The target is a RimJ/RimL family protein N-acetyltransferase from Rhodobacterales.

Target sequence: MPDAPTLTTDRLTLRAQRVEDFEPFAAMMATDRAVHMGGPFTRKQAWLWFAADSGSWSLTNSGGWTVERRADGAILGQVGCNKPDFFPEFELGWMLYDEHEGQGYAAEAASAARDWAFGPRGLRTLVSYVSPENAPSVRLAERLGATRDEAAARPDPEDLVFRHPHPGGSA

Starting nanobody, numbered sequentially along the chain: EVQLVESGGGLVQTGDSLRLSCAASGSVYIGYNMAWFRQAPGKQRELVARVGLFDITEYADFAKVRFTISRDTAKQTVYLQMSSLRPEDTAVYYCAVKKYTKEYWGQGTQVTVSS

Modelled complex:
Amino acid sequence: MPDAPTLTTDRLTLRAQRVEDFEPFAAMMATDRAVHMGGPFTRKQAWLWFAADSGSWSLTNSGGWTVERRADGAILGQVGCNKPDFFPEFELGWMLYDEHEGQGYAAEAASAARDWAFGPRGLRTLVSYVSPENAPSVRLAERLGATRDEAAARPDPEDLVFRHPHPGGSA
Amino acid sequence: EVQLVESGGGLVQTGDSLRLSCAASGSVYIGYNMAWFRQAPGKQRELVARVGLFDITEYADFAKVRFTISRDTAKQTVYLQMSSLRPEDTAVYYCAVKKYTKEYWGQGTQVTVSS
């Protein structure tokens, strides 16, 4: 598949990234919100990141989604199912733009992406790599029911690994 | 915890070249910014060059033509190749790494350019 599958929730559409999604993405990447990702980032760095998220669909059958609110079409942020070469496992990641925090959108989007990852995509494992300094993301991983896995390999040894529960359980 | 050790400084003549190295101990993820700063006597510390995600580089105006930043991620080392050195390049050169919200600095290496 060359593009992200479209996913829907009660309030959201997760869709393939479009070039017009780049402006709000670049704006967020240039702020201190990107600090836990290694930012702030220049516009050139943001473009390369954005293009990699979109292009990953052709390479790994996984990648980024733009999160769109169904009621008014607002672009709320990005969510992704990521497997760059240097990651030990598939990663569920999320990045909501600041003015939309506190309304449960990140949990709703991440849950939908996780359901796709374990369901149609057929992944056996899924983790989130989270800086311990990123308290909002730690809380979100916990709300999603993911649990700490202290033994798991990780790309940054200082990150926490949150393991998402597979819906099949121990079957 | 990241520790940074600069090397390669010294006394050189106007027109000479010099290569500074900065070795990082501890884990330095490829997405982190690594930078060189300098501080001349009586002056404020100023950015010389930075390399970050996707090896995108940024240079101060005085460095754009004469200096080149590069890194070897396998060795966790960042370099500053300086050419056509001038007396006004005399300064202590510092390596810095920004890792999320934290900044780490080396102790500096002296570069002295005589007339």

All structures and binding outcomes here are computer predictions, not measurements.

## Mutant 1: Y100R

If the Y100R mutant were made, would it lose grip on the target?

Prediction: No, its grip is expected to tighten. In CDR3, Y100 rests against target H36 and S131 and hydrogen-bonds to D156 and D159. Arginine forms salt bridges with those aspartates, stays against H36 and adds a hydrogen bond to its backbone. A positive charge probably suits this acidic patch, outweighing the packing lost between binder L53 and target Q45. Y100R is carried forward.

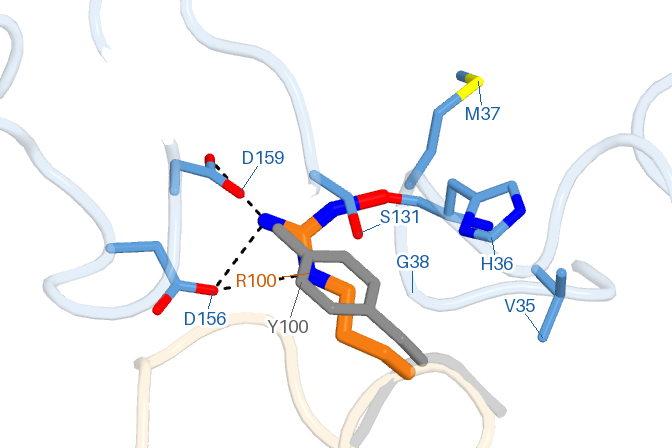
Y100R near target H36, S131, D156 and D159, with the old side chain gray, the new one orange and target residues blue. The close-ups each come from a single predicted structure, whose polar contacts are dashed; the text goes by what most predictions agree on, which may be fewer bonds.

## Mutant 2: Y29A, L53E, F54R

Weaker or stronger: the binder with Y29A, L53E and F54R?

Prediction: Much weaker in the model, with no reliable bound position. In the incumbent, CDR1's Y29 lies against target F86, P155 and D156, while CDR2's L53 and F54 cover target F41, Q45, L48 and W49. Removing a ring and putting charges on a largely hydrophobic surface could both hurt, but their effects cannot be separated. The incumbent stays.

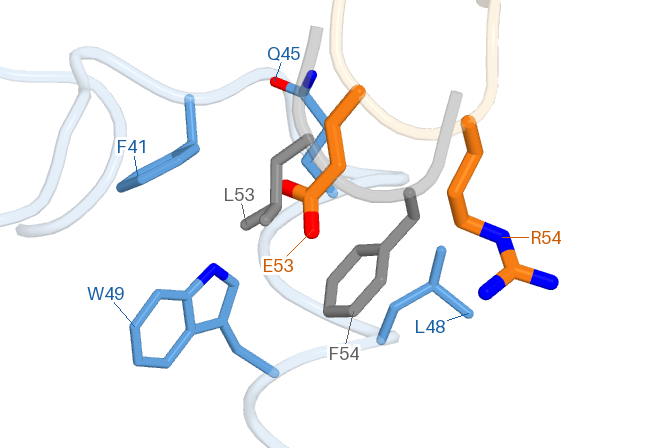
L53E and F54R beside target F41, Q45, L48 and W49.

## Mutant 3: Y32R, F54Y, K99R

Could you tell me whether Y32R, F54Y and K99R improve affinity?

Prediction: No, computed affinity drops. CDR1 position 32 loses its hydrogen bond to target D156. Y54 keeps target L48 and W49 but cedes Q45 to binder L53, and CDR3 position 99 switches its salt bridge from target E158 to D156. Binder N33 gains a hydrogen bond to the backbone of target G38. No single mutation can be blamed, and none is kept.

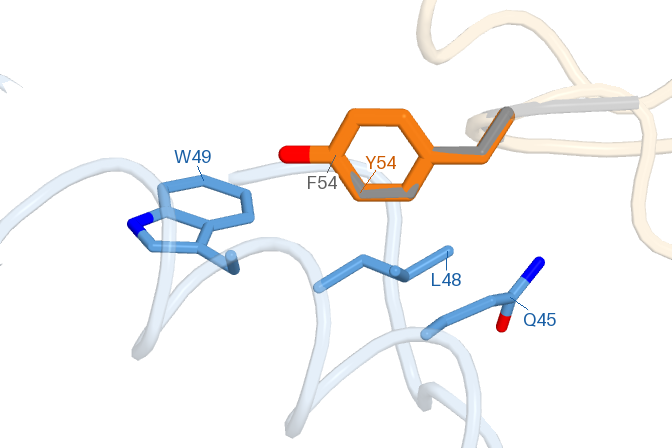
F54Y beside target Q45, L48 and W49.

## Mutant 4: F54W

Would F54W loosen the binder's hold?

Prediction: Yes, its modelled hold loosens. Like phenylalanine, tryptophan touches target Q45 and L48, but it loses W49. The larger ring may fit this helical surface less well. The incumbent keeps F54.

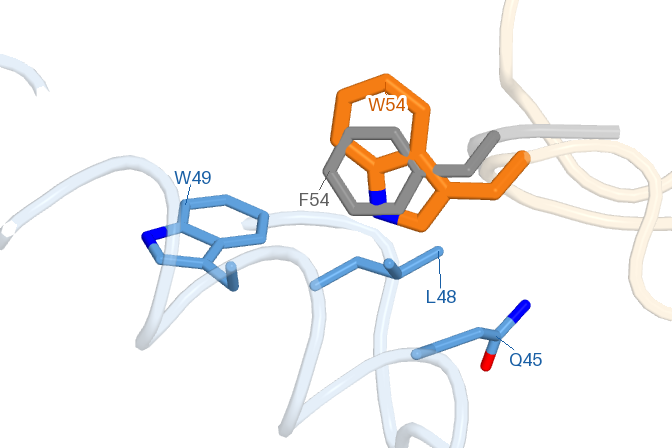
F54W with target Q45, L48 and W49.

## Mutant 5: K99I, T101I

Is the binder weaker or stronger with K99I and T101I?

Prediction: Far weaker by computation, and its placement on the target is uncertain. In the incumbent's CDR3, K99 forms a salt bridge with target E158, while T101 touches target V35 and hydrogen-bonds to E133. Isoleucine side chains can make neither polar interaction, which may explain the pair's result. Both mutations are dropped.

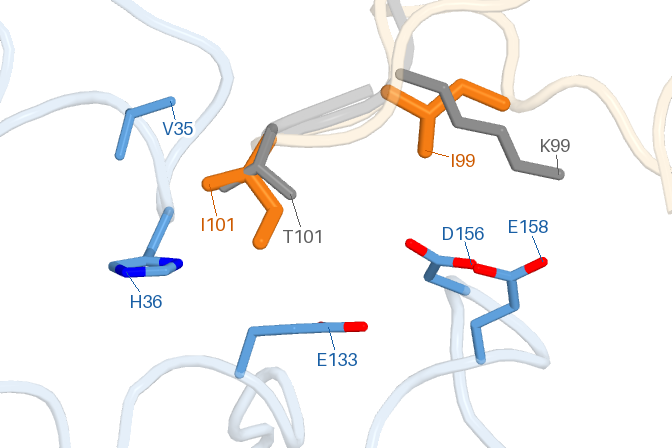
K99I and T101I near target V35, E133 and E158.

## Mutant 6: G31R, I56V, K102R

Do G31R, I56V and K102R improve affinity for the target?

Prediction: Yes, predicted affinity improves. CDR1's G31 only grazes target G38, whereas R31 lies against target W49. In CDR2, the shorter V56 keeps target K44 and Q45 but loses L48, and in CDR3, R102 preserves lysine's salt bridge to target E133. Arginine often sits well on aromatic rings, making R31 a plausible contributor, though it is not tested alone. All three join the incumbent.

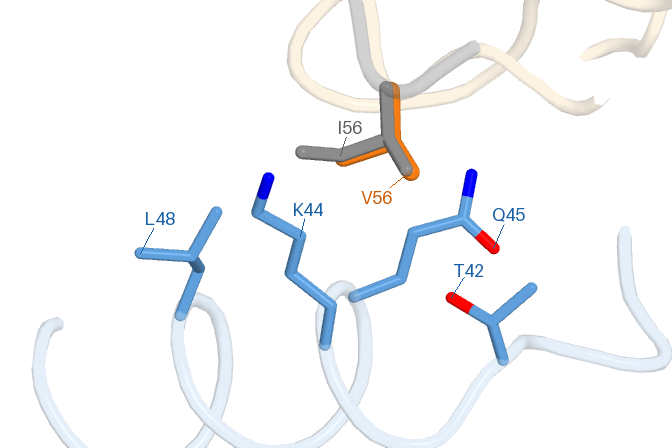
I56V among target T42, K44, Q45 and L48.

## Mutant 7: Y32D

If Y32D were introduced, would the binder lose grip?

Prediction: No, its computed grip tightens. Y32 touches target G38 and D156 and hydrogen-bonds to the latter, while D32 makes no lasting contact. Binder S27 also loses its packing with target P157, as does binder Y29 with target F86. These contacts do not explain the gain. Y32D is carried forward.

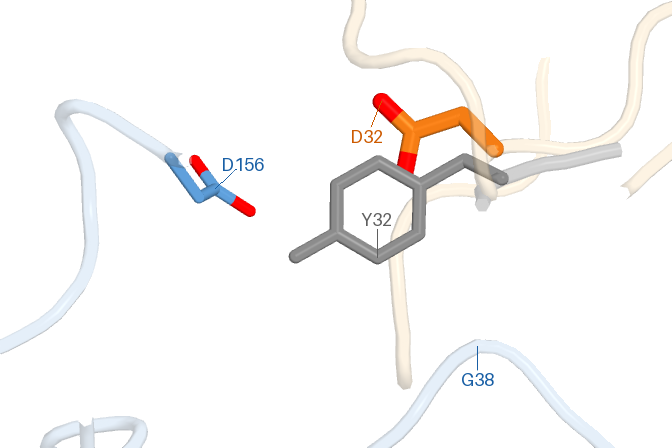
Y32D with target G38 and D156.

## Mutant 8: Y29D

Weaker or stronger: the binder with Y29D?

Prediction: Weaker, as modelled. Y29 rests against target P155 and D156, and the mutation replaces that packing with a negative charge close to D156. Repulsion and loss of the ring probably outweigh a new hydrogen bond from binder N33 to target G38 and a salt bridge from binder K99 to target D156. Y29 stays.

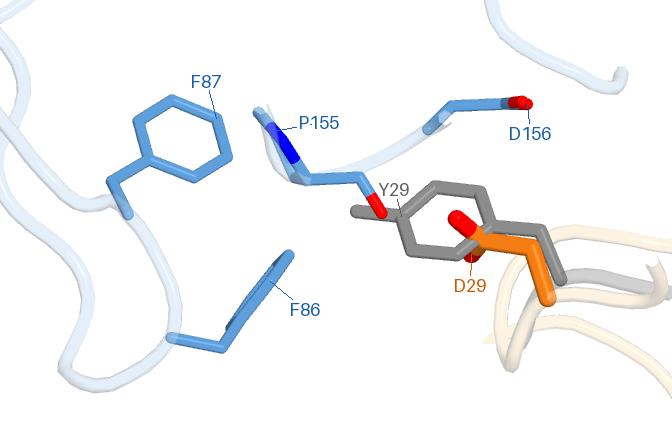
Y29D near target F86, F87, P155 and D156.

## Mutant 9: S27M, F54Q, V56D

Can you say whether S27M, F54Q and V56D raise affinity?

Prediction: No, expected affinity falls sharply, and no dependable complex emerges. In the incumbent, CDR1's S27 just brushes target P157, F54 covers target L48 and W49, and V56 meets target K44 and Q45. Making the CDR2 pair polar plausibly costs hydrophobic packing, although S27M may also contribute. The incumbent is unchanged.

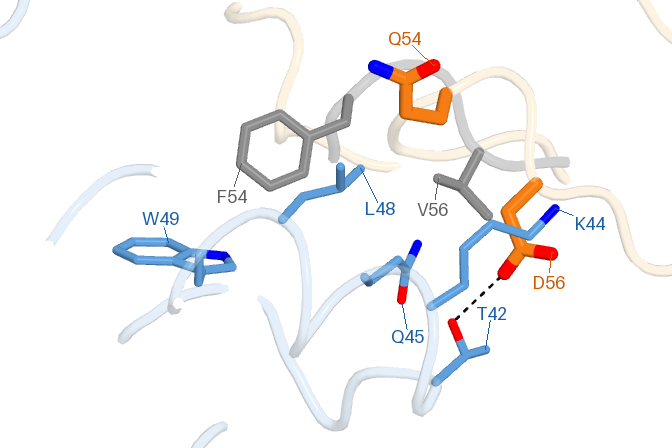
F54Q and V56D beside target K44, Q45, L48 and W49.

## Mutant 10: G52D, R102S

Would a mutant carrying G52D and R102S lose its hold?

Prediction: Yes, its predicted hold loosens greatly, leaving no trustworthy binding arrangement. CDR2's G52 skims target Q45, where an aspartate may lack room. Serine at 102 removes the charge behind the salt bridge to target E133. Either could matter, and neither is kept.

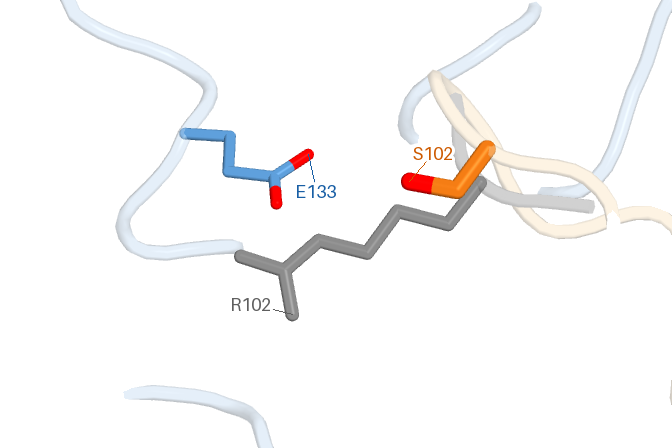
R102S near target E133, with the mutant laid onto the incumbent's pose.

## Mutant 11: N33T, T57A

Do N33T and T57A make the binder weaker or stronger?

Prediction: Stronger, in the model. CDR1's N33 lightly touches target G38, while T33 has no persistent contact, and neither residue at CDR2 position 57 has one. Elsewhere, binder K98 gains a hydrogen bond to the backbone of target G39, and binder R102 loses its salt bridge to target E133. The effect may be indirect, through loop shape, but the contacts do not settle it. Both mutations join the incumbent.

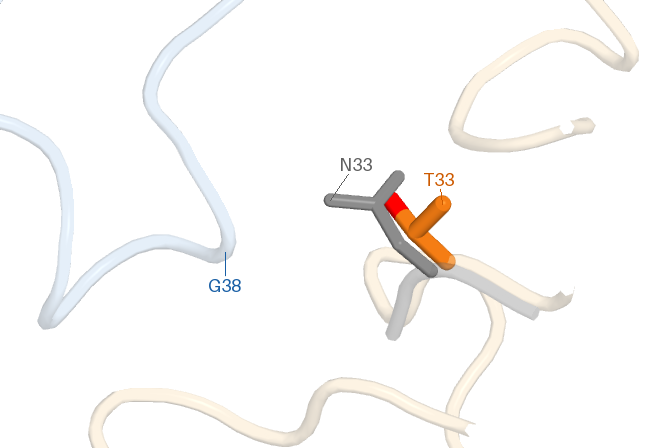
N33T beside target G38.

## Mutant 12: G52L

Does G52L improve this binder's affinity?

Prediction: No, computed affinity drops steeply, and the binder cannot be placed reliably. G52 makes only glancing contact with target Q45, but it directly precedes binder L53 and F54. Together with the mutant containing G52D, this suggests that the loop needs glycine's small size or backbone freedom. G52 stays.

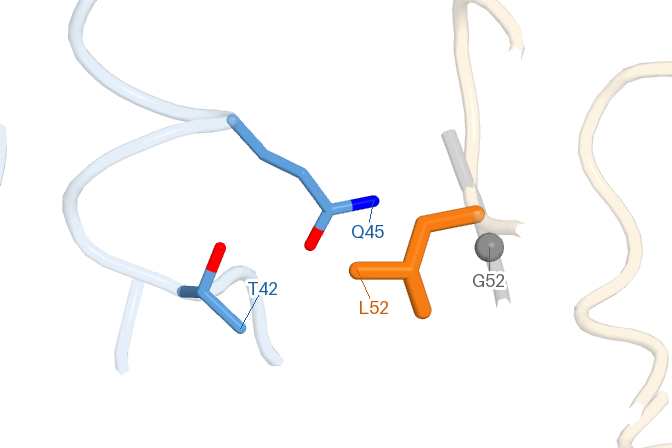
G52L near target T42 and Q45.

## Mutant 13: S27E, Y29E, R102K

With S27E, Y29E and R102K, would the binder lose grip?

Prediction: Yes, its grip is expected to loosen greatly. E27 and E29 both lie against target P157, but E29 gives up tyrosine's packing with target P155 and D156 and brings a like charge near D156. Where R102 forms a salt bridge with target E158, K102 scarcely reaches target E133. Binder R31 also leaves target W49. The likely repulsion echoes Y29D, though it is not isolated here. The incumbent stands.

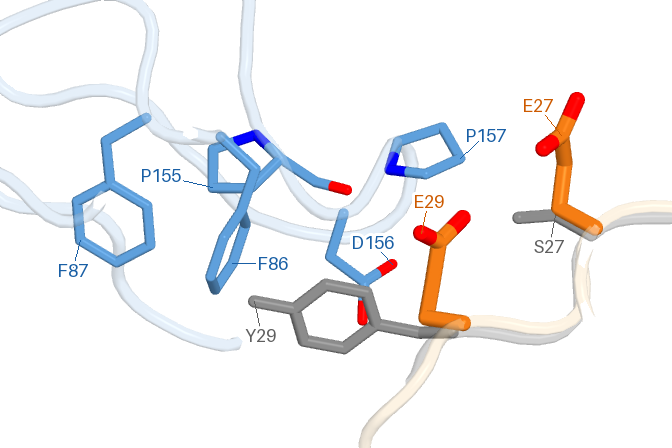
S27E and Y29E near target P155, D156 and P157.

## Mutant 14: V56I

Weaker or stronger: the binder with V56I?

Prediction: Neither, as modelled binding is about the same. Restoring isoleucine adds target L48 to the contacts with K44 and Q45. Binder R102 regains its salt bridge to target E133, while binder R100 loses a hydrogen bond to target S131. Either branched hydrophobic residue appears adequate, suggesting that mutant 6 owes its gain to its other mutations. V56 stays.

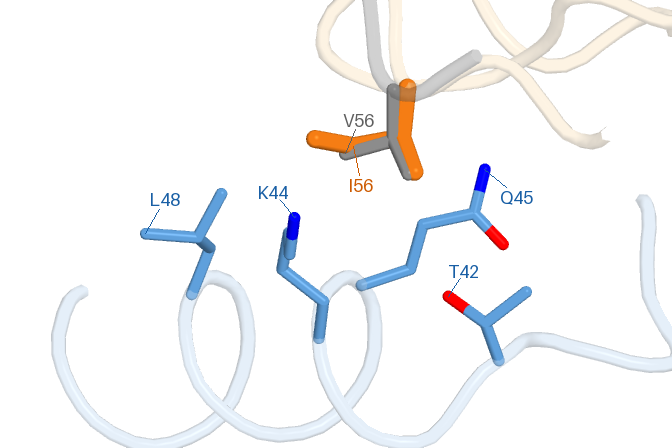
V56I among target T42, K44, Q45 and L48.

## Mutant 15: K99Y

Could you tell me whether K99Y improves affinity?

Prediction: No, predicted affinity is far lower. Tyrosine leans on target E158 and hydrogen-bonds to it and to D156, but lysine's salt bridge with E158 is gone. On this acidic loop, neutral hydrogen bonds seem a poor substitute for charge. The incumbent keeps K99.

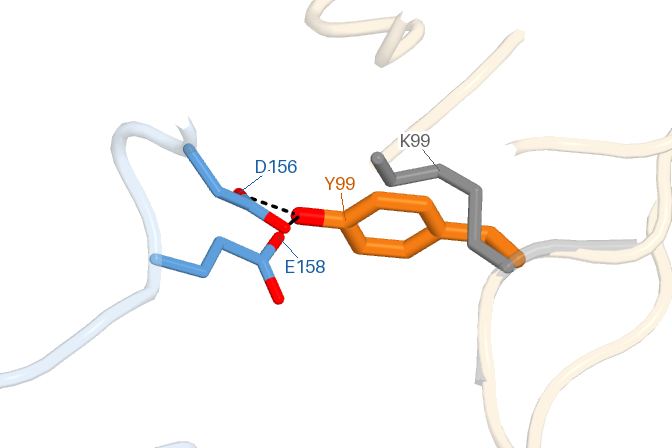
K99Y beside target D156 and E158.

## Mutant 16: L53T

If the L53T mutant were made, would its hold slacken?

Prediction: Yes, its computed hold loosens. Threonine retains contact with target F41 and the backbone hydrogen bond to Q45, but loses W49. The shorter, more polar side chain probably cannot span these aromatic residues, and a restored salt bridge from binder R102 to target E133 does not compensate. L53 stays.

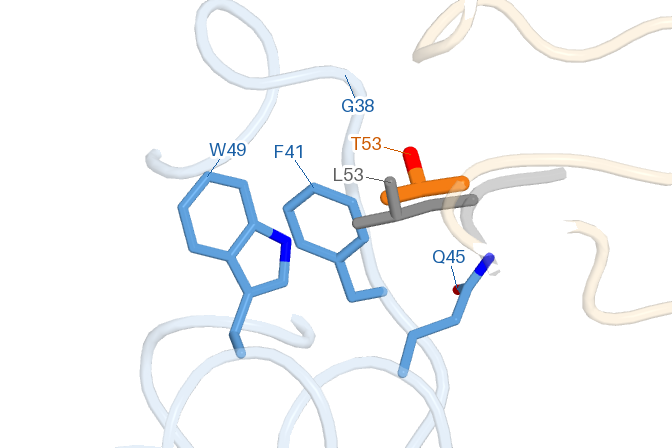
L53T with target G38, F41, Q45 and W49.

## What the predictions favor

The best design is mutant 11, carrying G31R, Y32D, N33T, I56V, T57A, Y100R and K102R. It is predicted to bind far better than the starting nanobody, with moderate confidence in the modelled interface.

Final sequence: EVQLVESGGGLVQTGDSLRLSCAASGSVYIRDTMAWFRQAPGKQRELVARVGLFDVAEYADFAKVRFTISRDTAKQTVYLQMSSLRPEDTAVYYCAVKKRTREYWGQGTQVTVSS

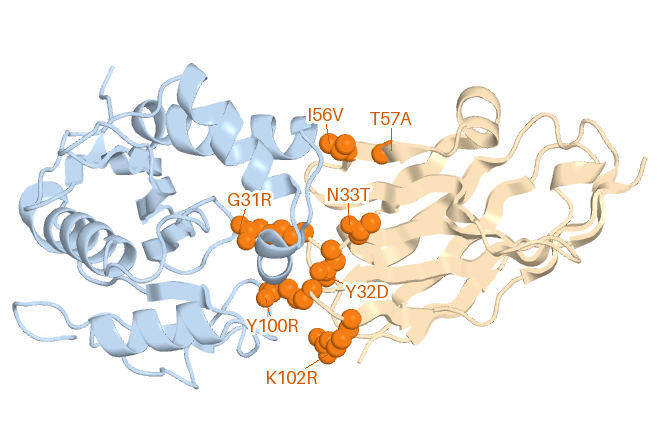
The final complex, with the target pale blue, the binder pale orange and side chains that differ from the start as orange spheres.

The predictions favor a positively charged CDR3 facing the target's acidic loop: R100 against target D156 and D159, and K99 and R102 against target E158. Alongside them, the small polar T101 hydrogen-bonds to target E133. On the target surface from F41 to W49, they favor a hydrophobic CDR2, with leucine at 53, phenylalanine at 54 and valine or isoleucine at 56, preceded by glycine at 52. In CDR1, they favor Y29 against target P155 and D156, possibly R31 against target W49, and aspartate over tyrosine at 32 for reasons the contacts leave open.

They argue against acidic residues at binder position 29, a bulky side chain at 52, polar or charged replacements across the CDR2 patch, tryptophan at 54 and loss of the positive charge at 99.